The target is a YopX protein domain-containing protein from Kurthia: MFKIEFIEEGISIRKIILKNLKTCTEEICFDHTMLLSFRNFRFMEIGETYCCKLFLSGKVTADGETYRFNRYVSIGTQHFCEIVNFKGDIYYIEDFHMKNHCKFIRFHVERKDLIQVGEIIHPILSE

The starting design is a 76-residue minibinder: QSSFGFYRLGDVTVYPIRLGRNLYVILRNKEGEIKSFKLRYKEMVSDEKIEELIEKVRGMSFEEMAEFFKKLKEEQ

Predicted structure:
Amino acid sequence: MFKIEFIEEGISIRKIILKNLKTCTEEICFDHTMLLSFRNFRFMEIGETYCCKLFLSGKVTADGETYRFNRYVSIGTQHFCEIVNFKGDIYYIEDFHMKNHCKFIRFHVERKDLIQVGEIIHPILSE
Amino acid sequence: QSSFGFYRLGDVTVYPIRLGRNLYVILRNKEGEIKSFKLRYKEMVSDEKIEELIEKVRGMSFEEMAEFFKKLKEEQ
């Protein structure tokens, strides 16, 4: 569950600041659904709370932050790895990062993107 | 300014939306007509890949760009 703390509007992308209400982590992420006619995240309002899923772009590196692999999961028609940091924050990465059945991964995060808000899944993940 | 760019190519504006290996291309002409194409690659979509696609369609009409991306999707 995340509270929306701030929305910076852009032409095609919005910058969203979320607060994880369970872990108190503050998240800076992006919403790329603004040019889509439906199944977009325009309904999000500052001060409201939503179930959000965050996708991480980045690299597996030795100096990255440590995450525990939790499970493989389908979001829309695509497959991801669900990973968890020490605080209990949950994130999603491309499934190819965990090819060798590792229990832990060192991952350097470059960008966080919203892929699901409530029941609405980012259309790029659906056929 | 540093978000995804959009590319104004004559009468057509092109909006590439990238998420991991996914690329969603939106074309908009001067009349406001929109066509969109979902592409999925084997690797993360790079800036260079996006710029390559933009250069391939530079100079095309709205319908020619739509046909280009339609064929590109079918080749996936």

The site on the target includes a hydrophobic surface formed by Leu35, Leu36, Phe55, Ile115, Ile124 and Leu125, along with polar His32 and Gln78 and an acidic stretch ending in Phe96. The binder meets it with strands and loops. All structures and binding changes here are computed predictions, not laboratory measurements. Each candidate makes one replacement in the parent, the best design so far.

## Phe4 to serine

The binder's Phe4 sits in a loop against the target's Ile13. If we drop F4S from the panel, do we miss a better binder?

No, predicted binding is about the same. Serine only grazes Ile13, so the ring seems to contribute little. The parent stays.

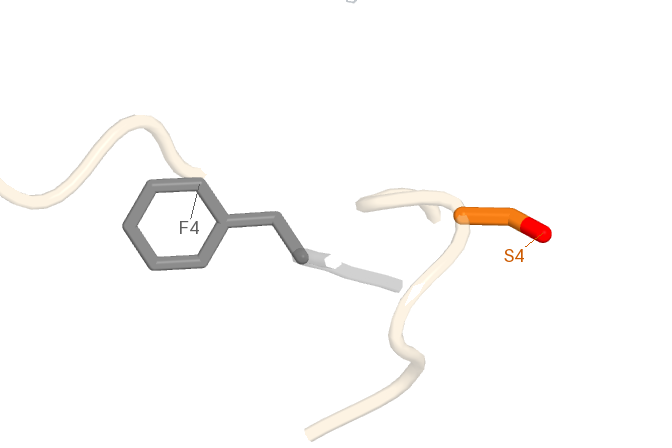
F4S, with the old binder laid onto the new pose, the old side chain gray and the new orange; target residues, blue elsewhere, are too distant to draw. These views use one predicted model apiece and draw its polar contacts as dashes; the text follows the consensus of the predictions, so the two can differ.

## Leu19 to alanine

Leu19, on the binder's second strand, nestles among the target's Phe55, Asp113, Ile115, Ile124 and Leu125. Is L19A likely to reinforce the interaction?

No, it is predicted to undermine it, and leucine stays. No reliable bound arrangement emerges. Alanine's methyl group probably leaves this mostly hydrophobic pocket underfilled.

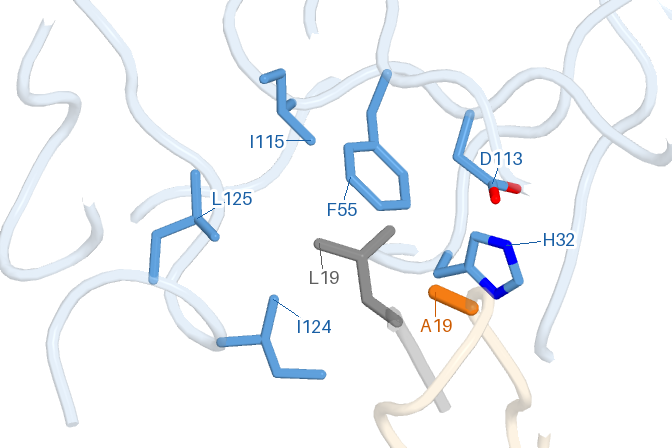
L19A with the target's His32, Phe55, Asp113, Ile115, Ile124 and Leu125.

## Met44 to threonine

Met44, in a binder loop, rests on the target's Phe96. In the model, does M44T tighten or loosen the complex?

Neither, so the parent stands. The shorter threonine hardly reaches Phe96, which suggests that methionine's contact there is worth little.

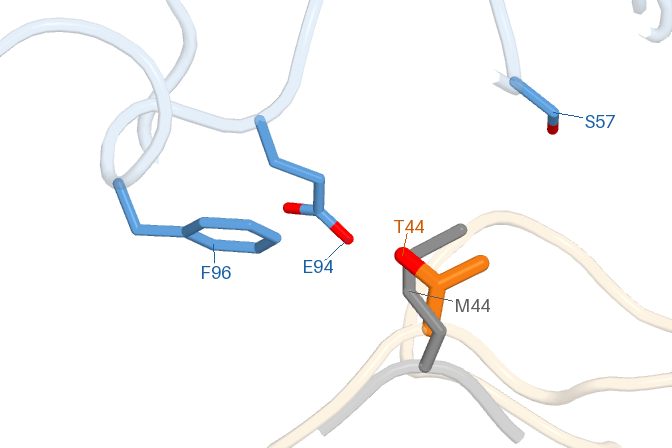
M44T with the target's Ser57, Glu94 and Phe96.

## Ile17 to aspartate

Ile17, on the binder's second strand, lies against the target's His32. True or false: I17D strengthens binding?

False; predicted binding gets weaker, and isoleucine stays. The model cannot place this candidate with confidence. A likely cause is the cost of stripping water from a carboxylate where a nonpolar side chain used to sit.

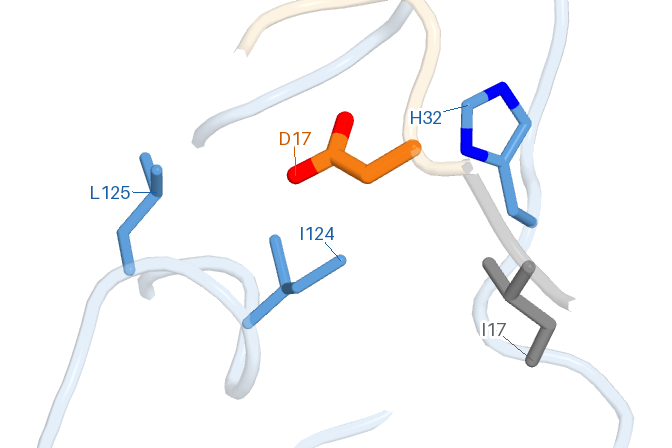
I17D laid onto the parent's pose, with the target's His32, Ile124 and Leu125.

## Phe4 to leucine

F4L keeps a hydrophobic side chain where the binder's Phe4 meets the target's Ile13. Would skipping it cost us a better binder?

No, it is expected to bind about as well, and we keep the parent. Leucine merely brushes the target's Ser12. With serine also tolerated, this position looks peripheral.

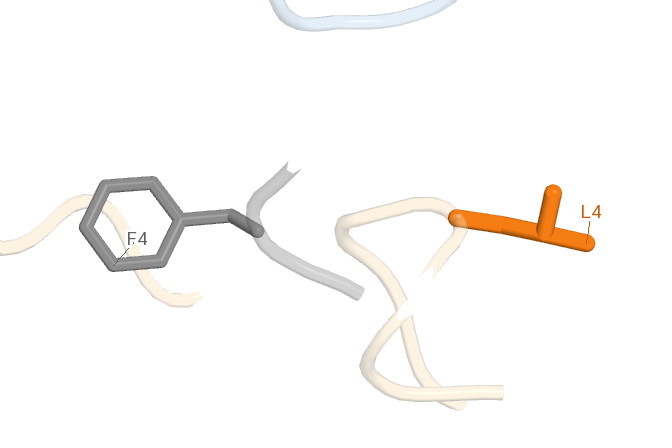
F4L, with the old binder laid onto the new pose and no target residue near enough to draw.

## Tyr15 to histidine

Tyr15, on the binder's second strand, leans on the target's Leu35. Should we expect Y15H to reinforce the interaction?

No, the prediction leaves it much as it is, and tyrosine stays. Histidine still lies against Leu35, so one flat ring can apparently stand in for another.

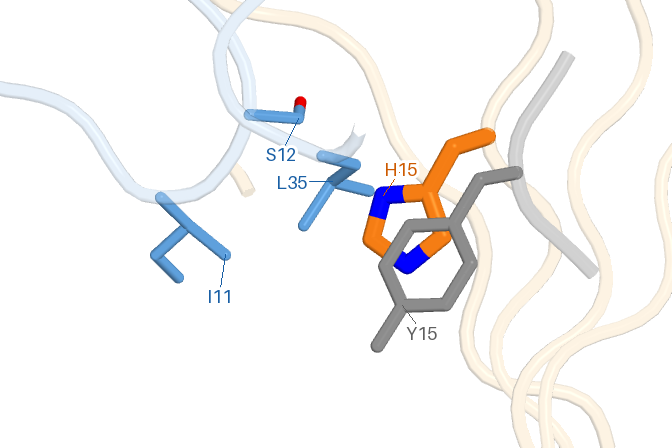
Y15H with the target's Ile11, Ser12 and Leu35.

## Lys38 to arginine

Lys38, on the binder's fourth strand, donates a hydrogen bond to the backbone of the target's Ser126. Does K38R make the modelled complex tighter or looser?

Neither, and the parent is retained. Arginine keeps that bond, contacts the target's Ile124 and forms a salt bridge with its Glu127, while the binder's Phe4 slips off the target's Ile13. New contacts need not add up to a net gain.

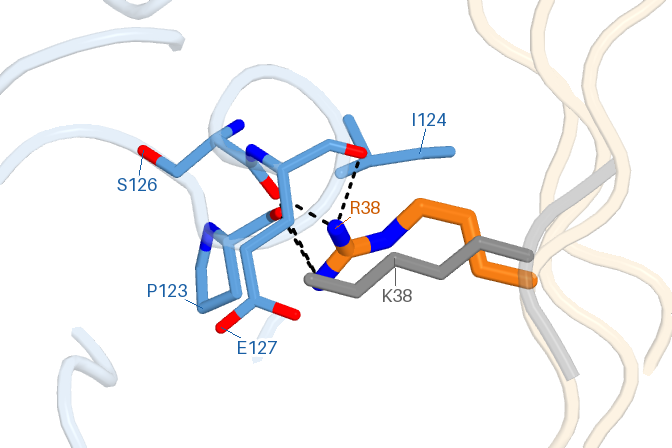
K38R with the target's Pro123, Ile124, Ser126 and Glu127.

## Met44 to glutamate

M44E puts a negative charge in the binder loop where methionine touches the target's Phe96. Is it true that this strengthens binding?

It is: predicted binding improves, and this candidate becomes the parent. Glutamate lightly touches the target from Phe55 through Gly58 and at Glu94, Phe96 and His97. Elsewhere, the binder's Gly5 gains a backbone hydrogen bond to the target's Ser12, while its own Lys38 loses the bond to the target's Ser126. Glutamate may reach polar groups that threonine cannot, but such faint contacts do not settle the reason.

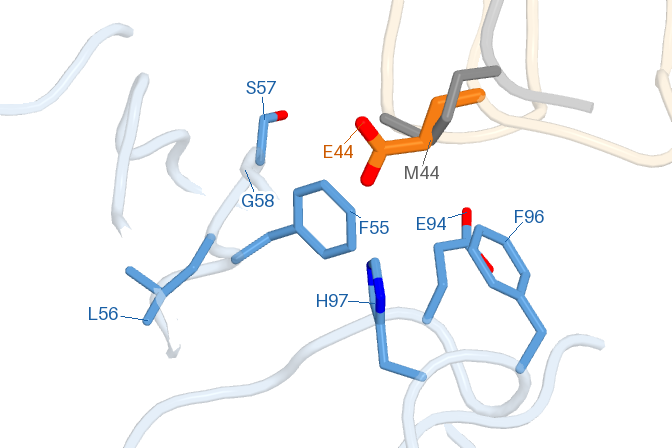
M44E with the target's Phe55 through Gly58, Glu94, Phe96 and His97.

## Leu19 to tryptophan

L19W enlarges the binder side chain held among the target's Phe55, Asp113, Ile115, Ile124 and Leu125. Would leaving it out mean missing a better binder?

No, leave it out; predicted binding falls sharply. The model finds no dependable placement, and the indole ring is probably too bulky. Taken with alanine, this suggests a pocket that selects for size as well as hydrophobicity.

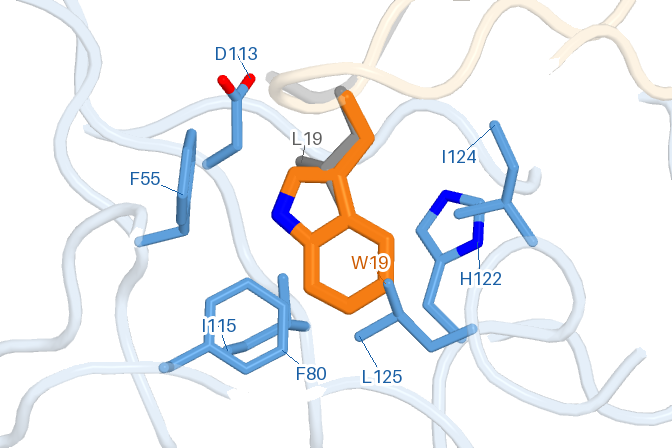
L19W laid onto the parent's pose, with target residues including Phe55, Ile115, Ile124 and Leu125.

## Arg40 to lysine

Arg40, on the binder's fourth strand, lies along the target's Gln78 and hydrogen-bonds to it. Is the interaction likely to be reinforced by R40K?

No, the model has it weakened, so arginine stays. Lysine keeps the charge but scarcely meets Gln78. The reach and hydrogen-bonding geometry of arginine's guanidinium group seem to matter.

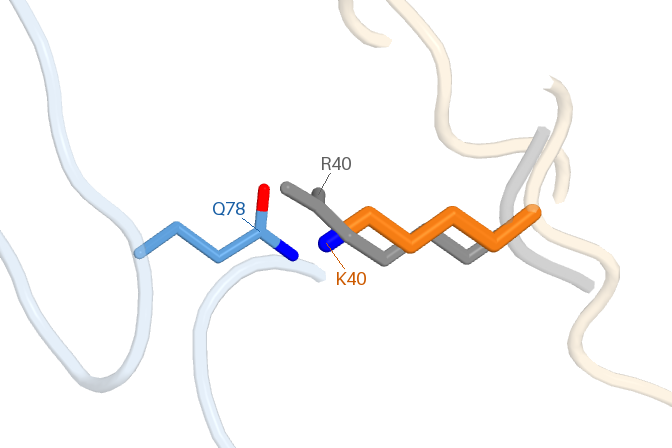
R40K with the target's Gln78.

## Arg21 to methionine

Arg21, in a binder loop, contacts the target's Glu94 and Phe96, with a backbone hydrogen bond to Glu94. Does R21M tighten or loosen the computed complex?

It loosens it, and we keep the parent. Methionine preserves those contacts, so they do not explain the decline. Elsewhere, the binder's Arg18 gains a backbone hydrogen bond to the target's Arg111, and the binder's Arg40 loses its packing against the target's Gln78. One plausible cause is the loss of positive charge near the target's Glu94 and Asp95, which form salt bridges with Arg21 in the starting design.

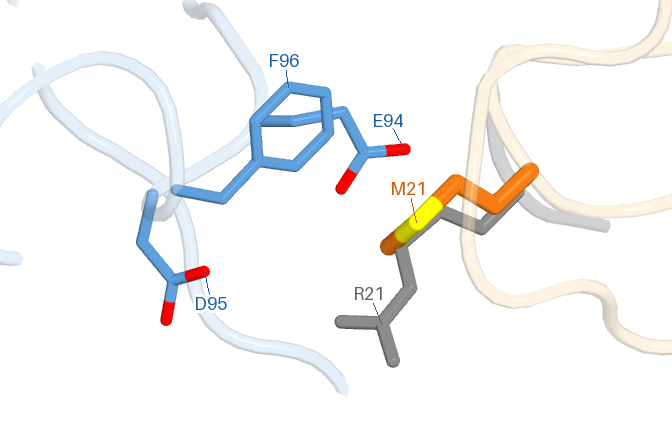
R21M with the target's Glu94, Asp95 and Phe96.

## Arg18 to lysine

Arg18, on the binder's second strand, holds its positive charge close to that of the target's Arg111. True or false: R18K strengthens binding?

False; predicted binding is essentially unchanged, and the parent stands. Lysine contacts Arg111 and makes a backbone hydrogen bond to it, but the like charges remain neighbors, so any repulsion presumably persists.

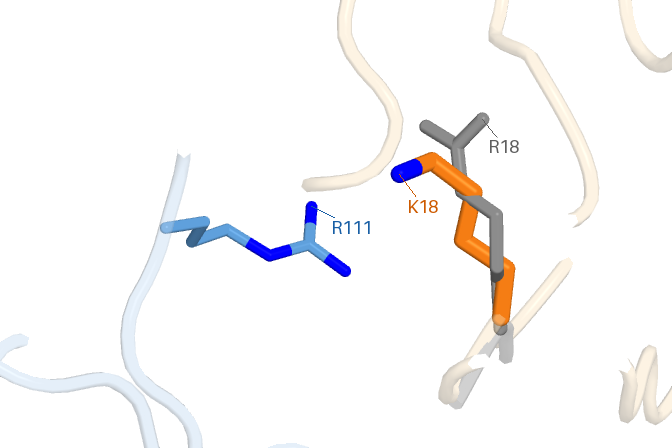
R18K with the target's Arg111.

## Tyr41 to phenylalanine

Y41F removes a hydroxyl from a binder loop residue that has no lasting contact with the target. If we pass over it, do we lose a better binder?

Yes, it is predicted to bind better, and it joins M44E in the parent. Phenylalanine makes no consistent target contact either, but the binder's Ile17 now reaches the target's Leu36, and the binder's Glu44 settles against the target's Glu94. The effect may be indirect, through how the loop or the whole binder sits.

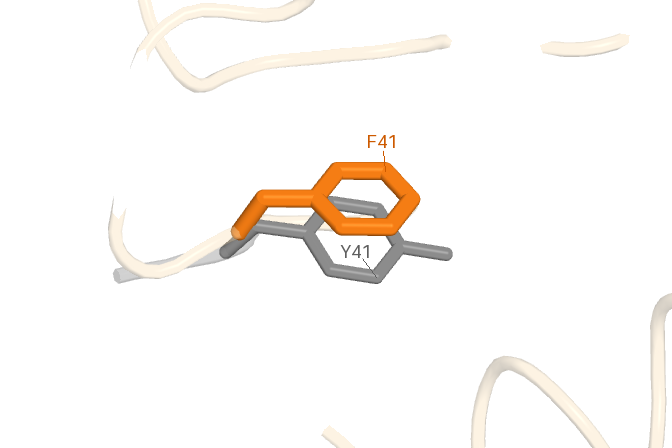
Y41F, with no target residue near enough to draw.

## Tyr15 to glutamine

Y15Q replaces the binder ring resting on the target's Leu35 with a flexible, polar side chain. Is that likely to reinforce the interaction?

No, it is predicted to undermine it severely, and tyrosine stays. Glutamine hydrogen-bonds to the target's Ser12 but gives up Leu35. Since histidine keeps that packing and is tolerated, covering Leu35 appears to be this position's job.

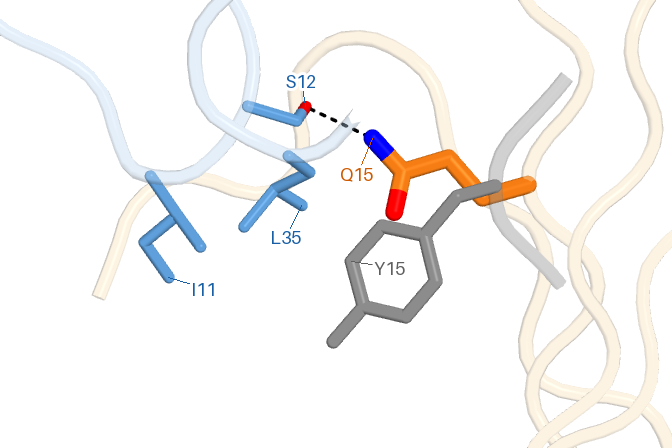
Y15Q with the target's Ile11, Ser12 and Leu35.

## Glu43 to glutamine

Glu43, in a binder loop, just skims the target's Phe96. In the model, does E43Q draw the complex tighter or loosen it?

Neither, so the parent carries on. Glutamine touches Phe96 just as lightly, and the charge here seems to matter little.

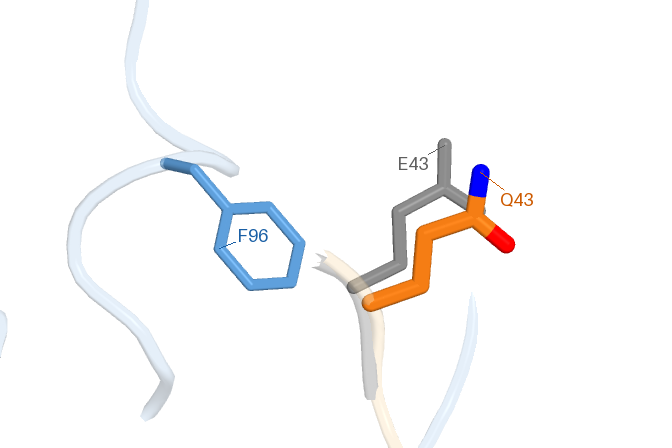
E43Q with the target's Phe96.

## Ile17 to leucine

The binder's Ile17 now fits against the target's His32 and Leu36. True or false: I17L, which swaps it for an isomer, strengthens binding?

False; predicted binding is far weaker, and isoleucine stays. Leucine loses Leu36 and only grazes the target's His32 and Ile124, while the binder's Glu44 comes away from the target's Glu94. With aspartate also disfavored, the position seems to need isoleucine's β-branched shape as well as its nonpolar character.

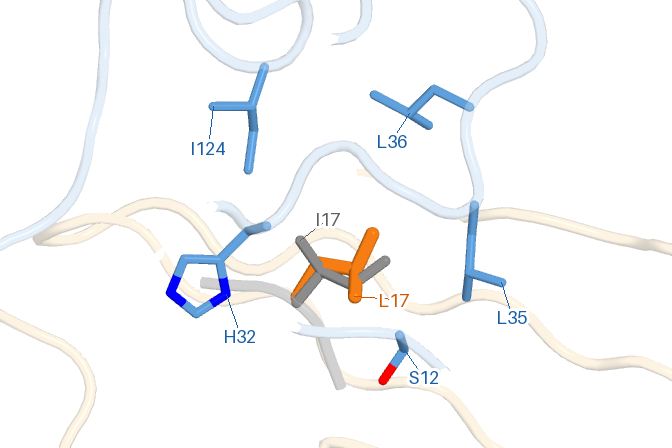
I17L with the target's Ser12, His32, Leu35, Leu36 and Ile124.

## Tyr24 to lysine

Tyr24, on the binder's third strand, presses against the target's Leu36 and Ile124. Would dropping Y24K mean missing a better binder?

Yes, keep it; predicted binding improves, and it enters the parent. Lysine holds both contacts and adds packing and a salt bridge with the target's Glu127. Its methylene chain probably takes over the ring's hydrophobic role while its charged tip pairs with the acid.

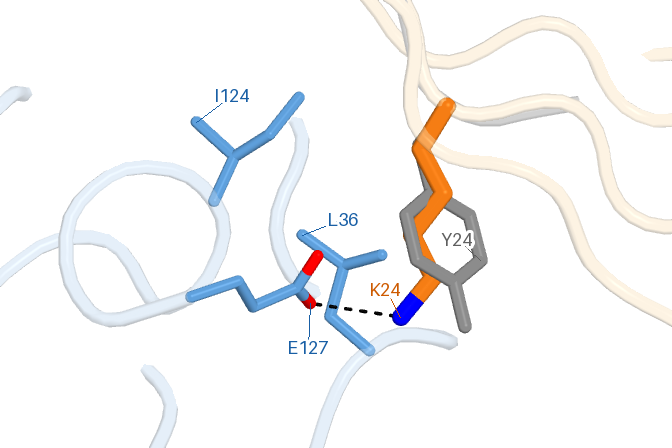
Y24K with the target's Leu36, Ile124 and Glu127.

## Phe37 to tyrosine

Phe37, on the binder's fourth strand, has no persistent contact with the target. Is F37Y likely to reinforce the interaction?

No, the predicted interaction is left about as it is, and phenylalanine stays. Tyrosine makes no stable target contact either, so its hydroxyl apparently finds no partner across the interface.

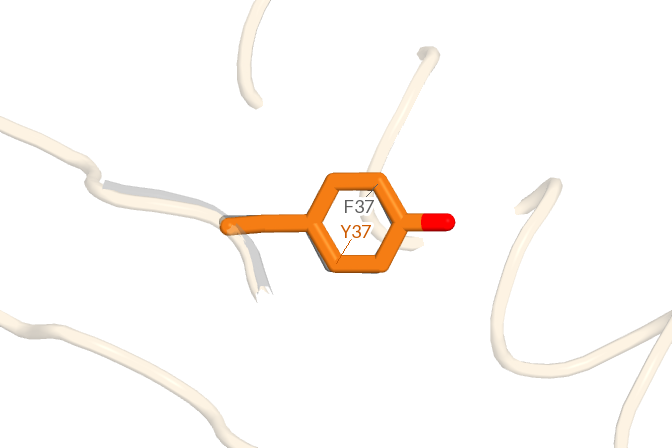
F37Y, with no target residue near enough to draw.

## The resulting design

The best design carries M44E, Y41F and Y24K: QSSFGFYRLGDVTVYPIRLGRNLKVILRNKEGEIKSFKLRFKEEVSDEKIEELIEKVRGMSFEEMAEFFKKLKEEQ

It is predicted to bind far better than the start, with a confidently modelled interface. Here the binder's Glu44 lies against the target's Ser57 and Glu94, and hydrogen-bonds to the target's His97 and Gly58 backbone.

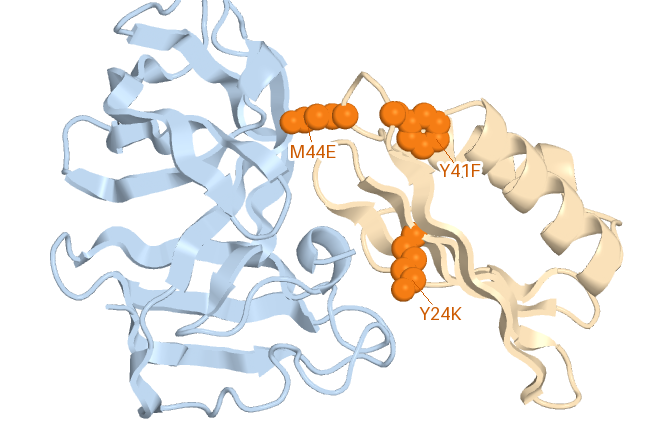
The whole final complex, with the target pale blue, the binder pale orange and the side chains changed by M44E, Y41F and Y24K as orange spheres.

So what does this target want from a binder? The predictions favor a closely fitted row of side chains on the binder's second strand: a ring at position 15 over the target's Leu35, isoleucine at 17 against its His32 and Leu36, and leucine at 19 in the pocket around its Phe55, Ile115, Ile124 and Leu125.

Around that row, they favor long, charged side chains with suitable partners: arginine at binder position 21 near the target's Glu94 and Asp95, lysine at 24 reaching its Glu127, arginine at 40 on its Gln78, and glutamate at 44 by its Gly58 and His97. Phenylalanine is preferred to tyrosine at binder position 41, probably indirectly, while the replacements tried at 4, 18, 37, 38 and 43 make little difference.

In the binder, the predictions argue against a much smaller or larger residue at 19, an acid or altered branching at 17, trading the ring at 15 for a flexible amide, removing the charge at 21, and treating lysine as equivalent to arginine at 40.